Student: The target is a CopY family transcriptional repressor from Eubacteriales, possibly just one domain of it: MQISKLPYSELQVMQFIWSQNKKTPSKDVILEMEEKNSWKQTTTLTLISRLIKRDFLSVEKIGRYSYYEPKIAEKDYIQFETNNFMDTFYQGSLKNMLSLLNDNHKMKKDELEDIQEWLENLKEDK

The starting minibinder is: MTRAEEIEKLSKSVQDVIENGKGSKALDAWLLSVLNKDNKDLKDFVQPFLLLARLAKTKKEKRAVALLAKGHFAFVASKAQ

Predicted structure:
């Protein structure tokens, strides 16, 4: 399954659908995007179509109604963004990141430990 | 305002949003105010931390995300000089 970085507009659609924790009716997505962003229905439907093409969403049609479900979990997408961020700025190295933050920001040792602990917990070894 | 000063102001704003629990609506409004049509490079610096903040459930975790963002923005500001 391929994860790619989403434009912010598509990410907003996904963030709403992830928050629902159930199959989400098309009308709910349309109403939310209209309320939040003043987007027309056609704009929102175009973004949904792109997300389906990117394999972020699956669609189930019941009669004339469409229901969407994430194919990529929110945690997995955030892991992807975090890895991309680490690669871009810190050569993919948590140790390098913490060293550079300490050198340039003069963070306290306990603050660096809190950051490290939280990031390691997000990686959940099984 | 210099590039470094803009980054520091952004860092304080991100930290405040993450730590003080202004909610998703305040976060989105702040994001729009910072990431207008011509501020693409600031978007790339902010978005990962806002996404990470959505995973932070406890006050301790939110502080960790805010500290990470603060450190990263300071690092980026030092490179801008």
């Amino acid at each position: 399954m391929q994860i790619s970085k989403l434009p912010y507009s598509e990410l907003q659609v996904m963030q709403f659908i992830w928050s629902q924790n159930k199959k989400t009716p098309s009308k709910d997505v349309i109403l939310e995007m209209e309320e939040k962003n003043s987007w027309k229905q056609t704009t929102t439907l175009t973004l949904i179509s792109r997300l389906i093409k990117r394999d972020f969403l699956s669609v189930e049609k019941i009669g004339r109604y469409s229901y969407y479900e994430p194919k990529i979990a929110e945690k997995d997408y955030i892991q992807f963004e975090t890895n991309n961020f680490m690669d871009t700025f810190y050569q993919g190295s948590l140790k390098n990141m913490l060293s550079l933050l300490n050198d340039n920001h003069k963070m306290k040792k306990d603050e660096l430990e809190d950051i490290q602990e939280w990031l390691e917990n997000l990686k959940e070894d099984k | 305002m210099t590039r470094a000063e803009e980054i520091e102001k952004l860092s304080k704003s991100v930290q405040d949003v993450i730590e003080n629990g202004k909610g998703s609506k305040a976060l989105d409004a702040w994001l729009l105010s910072v990431l207008n049509k011509d501020n693409k490079d600031l978007k790339d610096f902010v978005q990962p931390f806002l996404l990470l903040a959505r995973l932070a459930k406890t006050k301790k975790e939110k502080r960790a995300v805010a500290l990470l963002a603060k450190g990263h923005f300071a690092f980026v500001a030092s490179k801008a000089q």

Where do they meet?

Tutor: Binder helix 2 lies by the target's Tyr8 and Lys36. Helix 3 covers the target's Ile78 and Phe85, bordered by charged Lys5, Glu74 and Glu81. Helix 4 meets a hydrophobic target surface including Met97, Ile115 and Trp118. All structures and outcomes here are computed; none of these binders has been made or assayed.

Student: What does glutamate in place of binder Asp28 do? The aspartate forms a salt bridge with target Lys36.

Tutor: The ranking hardly moves, so the parent sequence, our best so far, stays. Glu28 has no lasting target contact, suggesting that this bridge is dispensable.

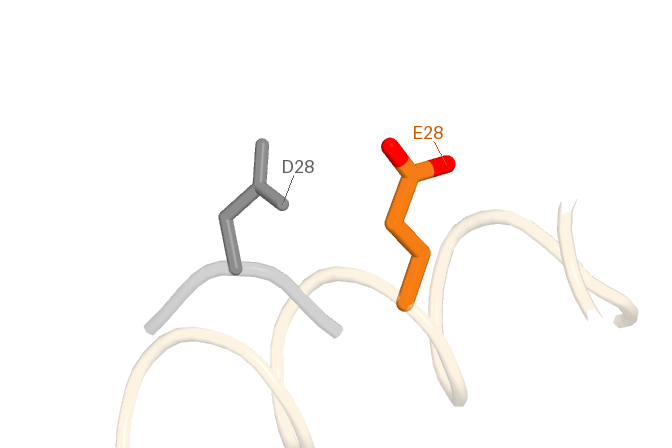
Glutamate (orange) in place of Asp28 (gray), with the old binder overlaid on the new pose and no target residue (otherwise blue) near enough to draw. Only one of the repeated predictions is pictured each time, with dashes for its possible hydrogen bonds; some don't hold up in repeat predictions, and the text doesn't count them.

Student: And arginine in place of Gln47, which touches target Leu11 and hydrogen-bonds to Glu81?

Tutor: It ranks far higher and becomes the parent sequence. Arg47 forms a salt bridge with target Glu81 and hydrogen-bonds to Tyr77 and the Leu6 backbone. Its long reach and hydrogen-bond donors probably outweigh lying against the target's like-charged Lys5.

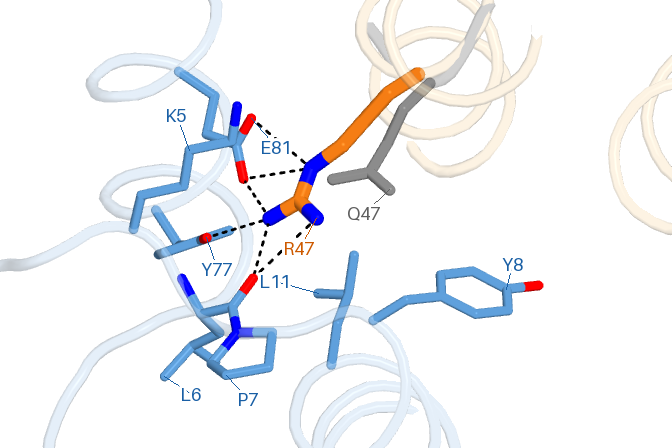
Arginine in place of Gln47, with target Lys5, Leu6, Tyr77 and Glu81.

Student: Leu55, on helix 3, rests against target Lys75, Ile78 and Leu122. What about glutamine in its place?

Tutor: Predicted affinity is lower. Gln55 still reaches Ile78 and Leu122, but a polar amide likely suits those hydrocarbon side chains less well.

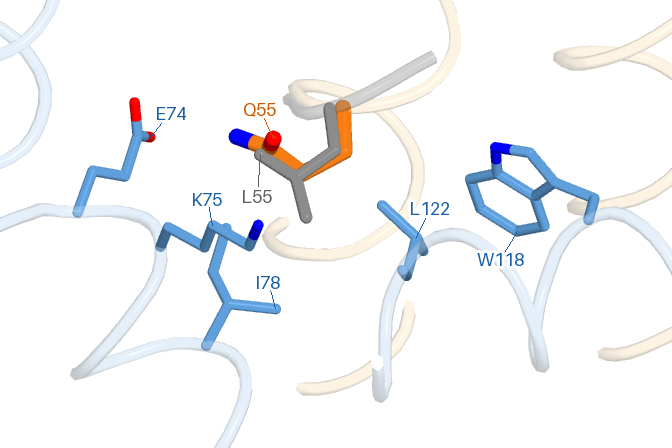
Glutamine in place of Leu55, with target Lys75, Ile78 and Leu122.

Student: How about arginine in place of Phe49, which meets target Phe85 from the same helix?

Tutor: That is expected to hurt badly. No reliable pose emerges, so trading aromatic packing for a charge is only a possible explanation.

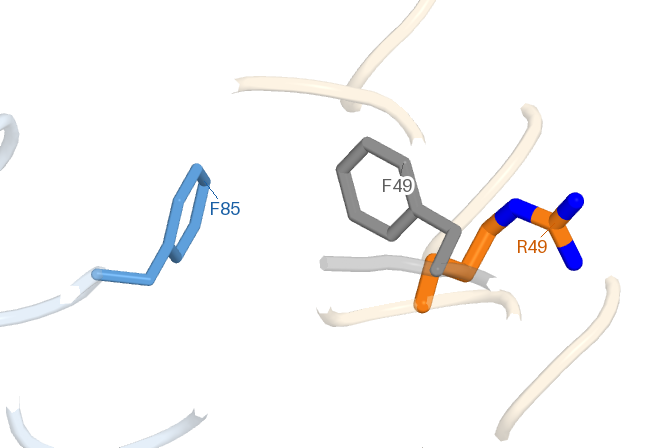
Arginine in place of Phe49, with target Phe85.

Student: One variant has both arginine in place of Ser24 and lysine in place of Ser78. Ser24, on helix 2, has no stable partner; Ser78, on helix 4, grazes target Asn104.

Tutor: The pair ranks higher, and both are carried forward. Arg24 brushes target Tyr8 and Gln15, while Lys78 only skims Asn104. Binder Asp28, Leu31 and Leu32 gain contact with Tyr8 as Leu35 loses it. Helix 2 may settle more favorably, but neither replacement can be credited alone.

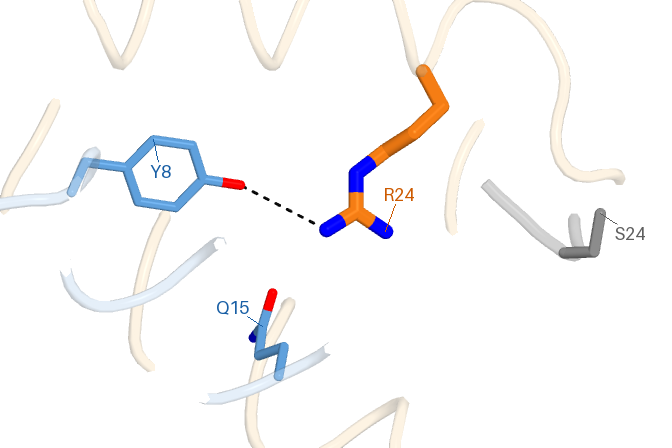
Arginine in place of Ser24, with target Tyr8 and Gln15 and the old binder overlaid on the new pose.

Student: What of glycine in place of Leu55, now against target Ile78 and Leu122?

Tutor: It ranks lower. Gly55 holds neither contact, and binder Leu68 loses target Ile115. Glycine may also loosen the helix, but together with glutamine it suggests a need for nonpolar bulk.

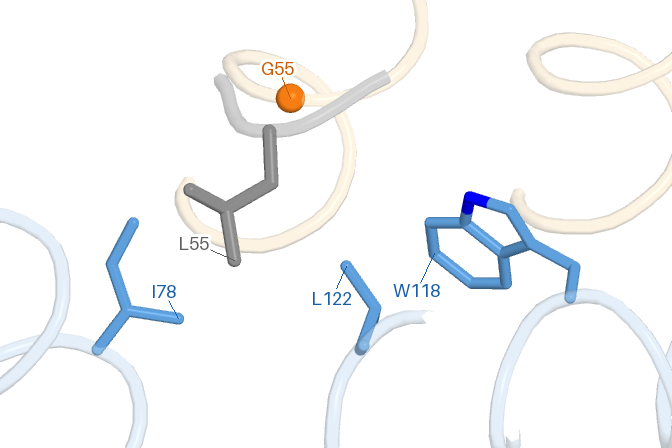
Glycine in place of Leu55, with target Ile78, Trp118 and Leu122.

Student: Gly71, on helix 4, is just within reach of target Leu101, His105 and Met107. Suppose glutamate takes its place?

Tutor: Predicted affinity is much lower. Glu71 presses against target Leu101 and hydrogen-bonds to Asn104, but the added contact probably cannot repay crowding a charge beside hydrophobic residues.

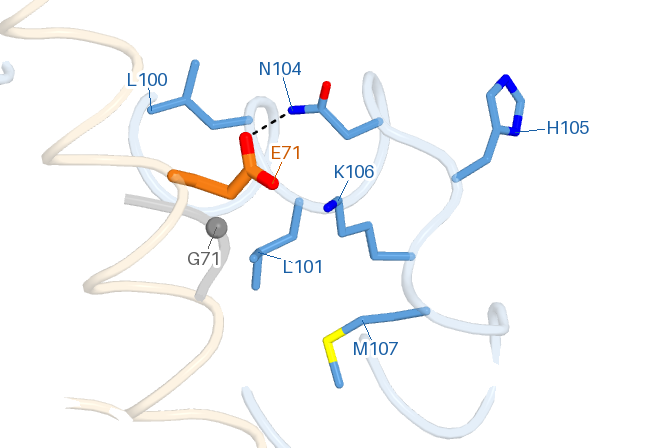
Glutamate in place of Gly71, with target Leu101, Asn104, His105 and Met107.

Student: And alanine in place of Leu67, which contacts target Met107, Glu111 and Ile115 from helix 4?

Tutor: It ranks about level, and leucine stays. Ala67 retains Glu111 and Ile115, while binder Lys70 gains a salt bridge to Glu111. Such shifts may offset the lost packing.

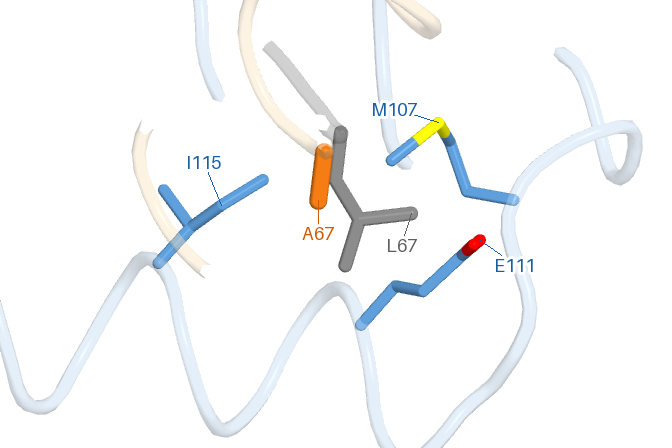
Alanine in place of Leu67, with target Met107, Glu111 and Ile115.

Student: What happens with leucine in place of Arg47, the partner of target Leu6, Tyr77 and Glu81?

Tutor: The replacement is expected to hurt. Leu47 lies against target Tyr8 and Leu11 but forms none of arginine's polar bonds, supporting the idea that those bonds give arginine its advantage.

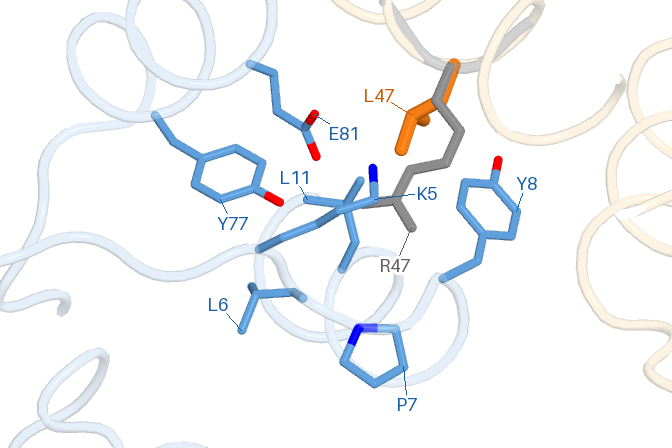
Leucine in place of Arg47, with target Tyr8, Leu11, Tyr77 and Glu81.

Student: How does leucine in place of Ala74 fare? That helix 4 alanine lightly brushes target His105.

Tutor: There is little change in rank, so it is not adopted. Leu74 only grazes target Asn104 and His105, apparently finding no pocket to fill.

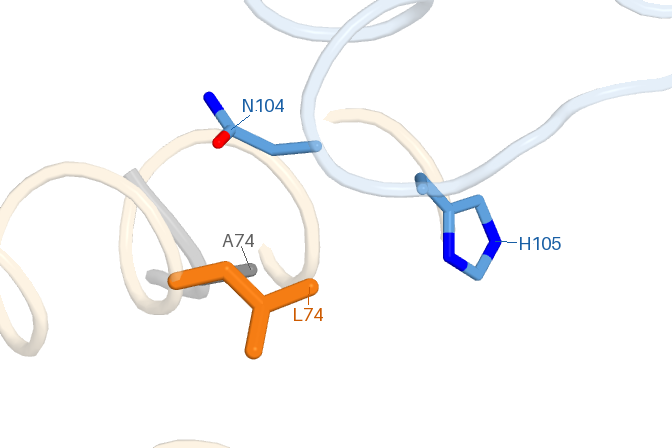
Leucine in place of Ala74, with target Asn104 and His105.

Student: On helix 2, Leu32 nestles against target Tyr8, Ser9 and Trp39. What about glutamate in its place?

Tutor: That variant ranks far lower. Glu32 makes no persistent contact, and binder Leu31 also loses Tyr8. A carboxylate likely prefers water to this aromatic patch.

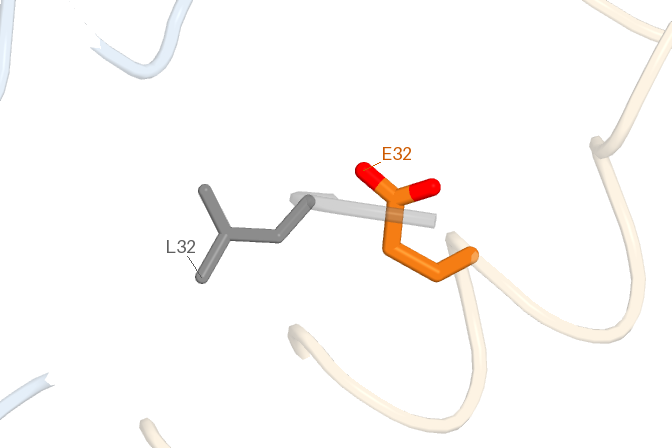
Glutamate in place of Leu32, with the old binder overlaid on the new pose and no target residue near enough to draw.

Student: And isoleucine in place of Phe75, on helix 4, which now scarcely reaches target Tyr90 and Asn104?

Tutor: Predicted affinity is higher, and the replacement joins the parent sequence. Ile75 sits against target Leu100, where a compact, branched side chain seems to fit better than a ring.

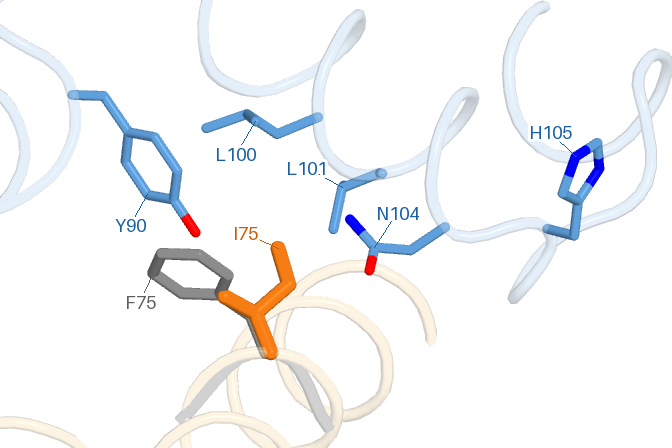
Isoleucine in place of Phe75, with target Tyr90, Leu100 and Asn104.

Student: On that helix, Leu68 touches target Met97, Ile115 and Leu119. What does phenylalanine do in its place?

Tutor: It roughly ties, leaving the parent sequence unchanged. Phe68 keeps those partners and adds target Phe85 and Leu101. Losses elsewhere, including binder Arg63's salt bridge to target Glu111, may cancel the gain.

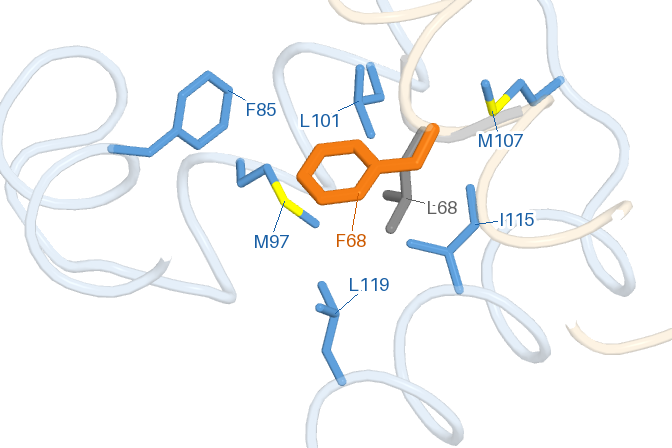
Phenylalanine in place of Leu68, with target Phe85, Met97, Leu101, Ile115 and Leu119.

Student: What about phenylalanine in place of Leu32, beside target Tyr8, Ser9 and Trp39?

Tutor: This ranks lower. Phe32 keeps the aromatic partners but loses Ser9, and binder Asp28 stops packing against Tyr8. Considering glutamate too, the patch appears to select for shape as well as hydrophobicity.

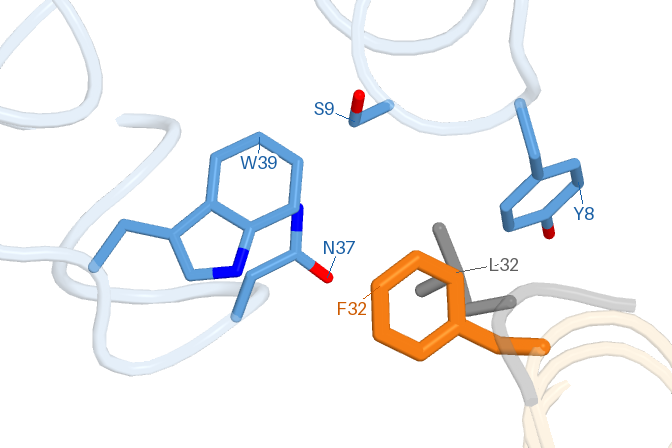
Phenylalanine in place of Leu32, with target Tyr8, Ser9 and Trp39.

Student: With Ile75 in the binder, how does alanine in place of Leu67 compare? The leucine still meets target Met107, Glu111 and Ile115.

Tutor: Predicted affinity is again about the same, and leucine remains. Ala67 gives up Met107 and keeps the others, so that contact seems to contribute little.

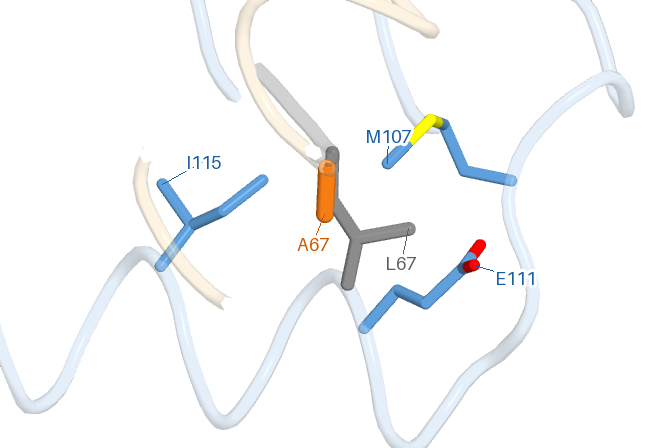
Alanine in place of Leu67, beside target Met107, Glu111 and Ile115.

Student: Binder Asp28 now touches and hydrogen-bonds to target Tyr8, besides bridging to Lys36. And methionine in its place?

Tutor: It is expected to hurt greatly. Met28 touches Tyr8 without those polar bonds, and binder Leu31 and Leu32 both lose Tyr8. Since glutamate is tolerated in an earlier parent sequence, an acidic side chain may matter more for seating helix 2 than any particular bond.

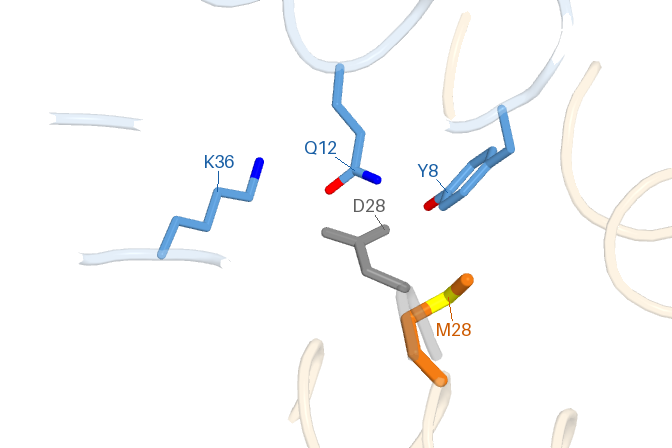
Methionine in place of Asp28, with target Tyr8, Gln12 and Lys36.

Student: What follows from glutamine in place of Phe45, which leans on target Phe89 from helix 3?

Tutor: It ranks higher and is kept. Gln45 contacts both target Phe85 and Phe89. Farther away, binder Leu52 gains target Leu119, and binder Glu61 hydrogen-bonds to target Trp118. The helices may seat better, though the local contacts do not explain the preference for an amide.

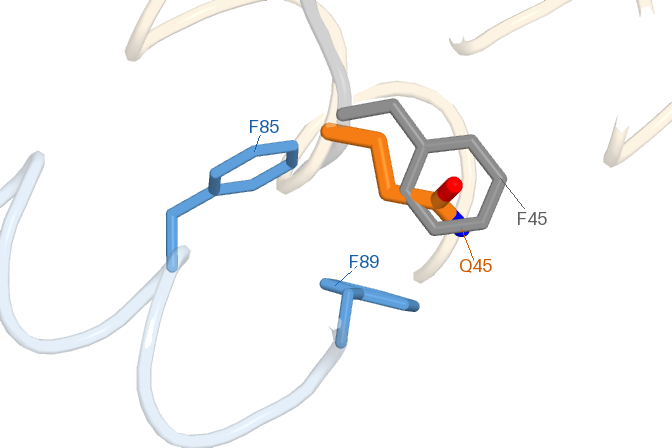
Glutamine in place of Phe45, with target Phe85 and Phe89.

Student: And methionine in place of Leu31, on helix 2 against target Tyr8?

Tutor: The rank is essentially unchanged, so leucine stays. Met31 also rests on Tyr8, suggesting that either nonpolar side chain serves.

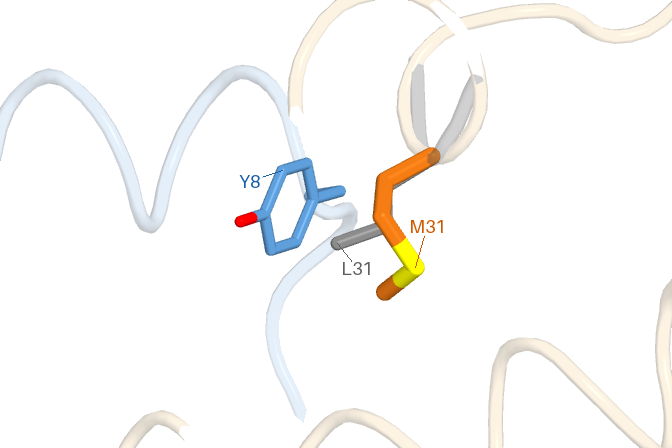
Methionine in place of Leu31, with target Tyr8.

Student: Which design is best overall?

Tutor: The one carrying Arg24, Gln45, Arg47, Ile75 and Lys78, which ranks far above the start and has a confidently predicted interface: MTRAEEIEKLSKSVQDVIENGKGRKALDAWLLSVLNKDNKDLKDQVRPFLLLARLAKTKKEKRAVALLAKGHFAIVAKKAQ

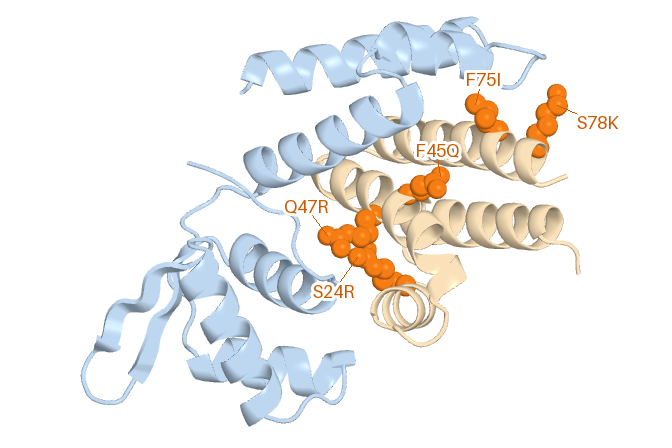
The final complex, with the target pale blue, the binder pale orange and side chains differing from the start as orange spheres.

Student: So what does this target want from a binder?

Tutor: The predictions favor arginine at binder position 47, bonding to target Leu6, Tyr77 and Glu81. They favor leucine at 32 against target Tyr8 and Trp39, leucine at 55 against Ile78 and Leu122, and isoleucine at 75 against Leu100. On the binder, they also support Phe49, Gln45, an acidic residue at 28, and Arg24 with Lys78 as a pair.

Binder positions 31, 67, 68 and 74 tolerate the nonpolar alternatives tried, without predicted gain. The predictions argue against glutamate at 32 or 71, arginine at 49, methionine at 28, leucine at 47, phenylalanine at 32, and glutamine or glycine at 55.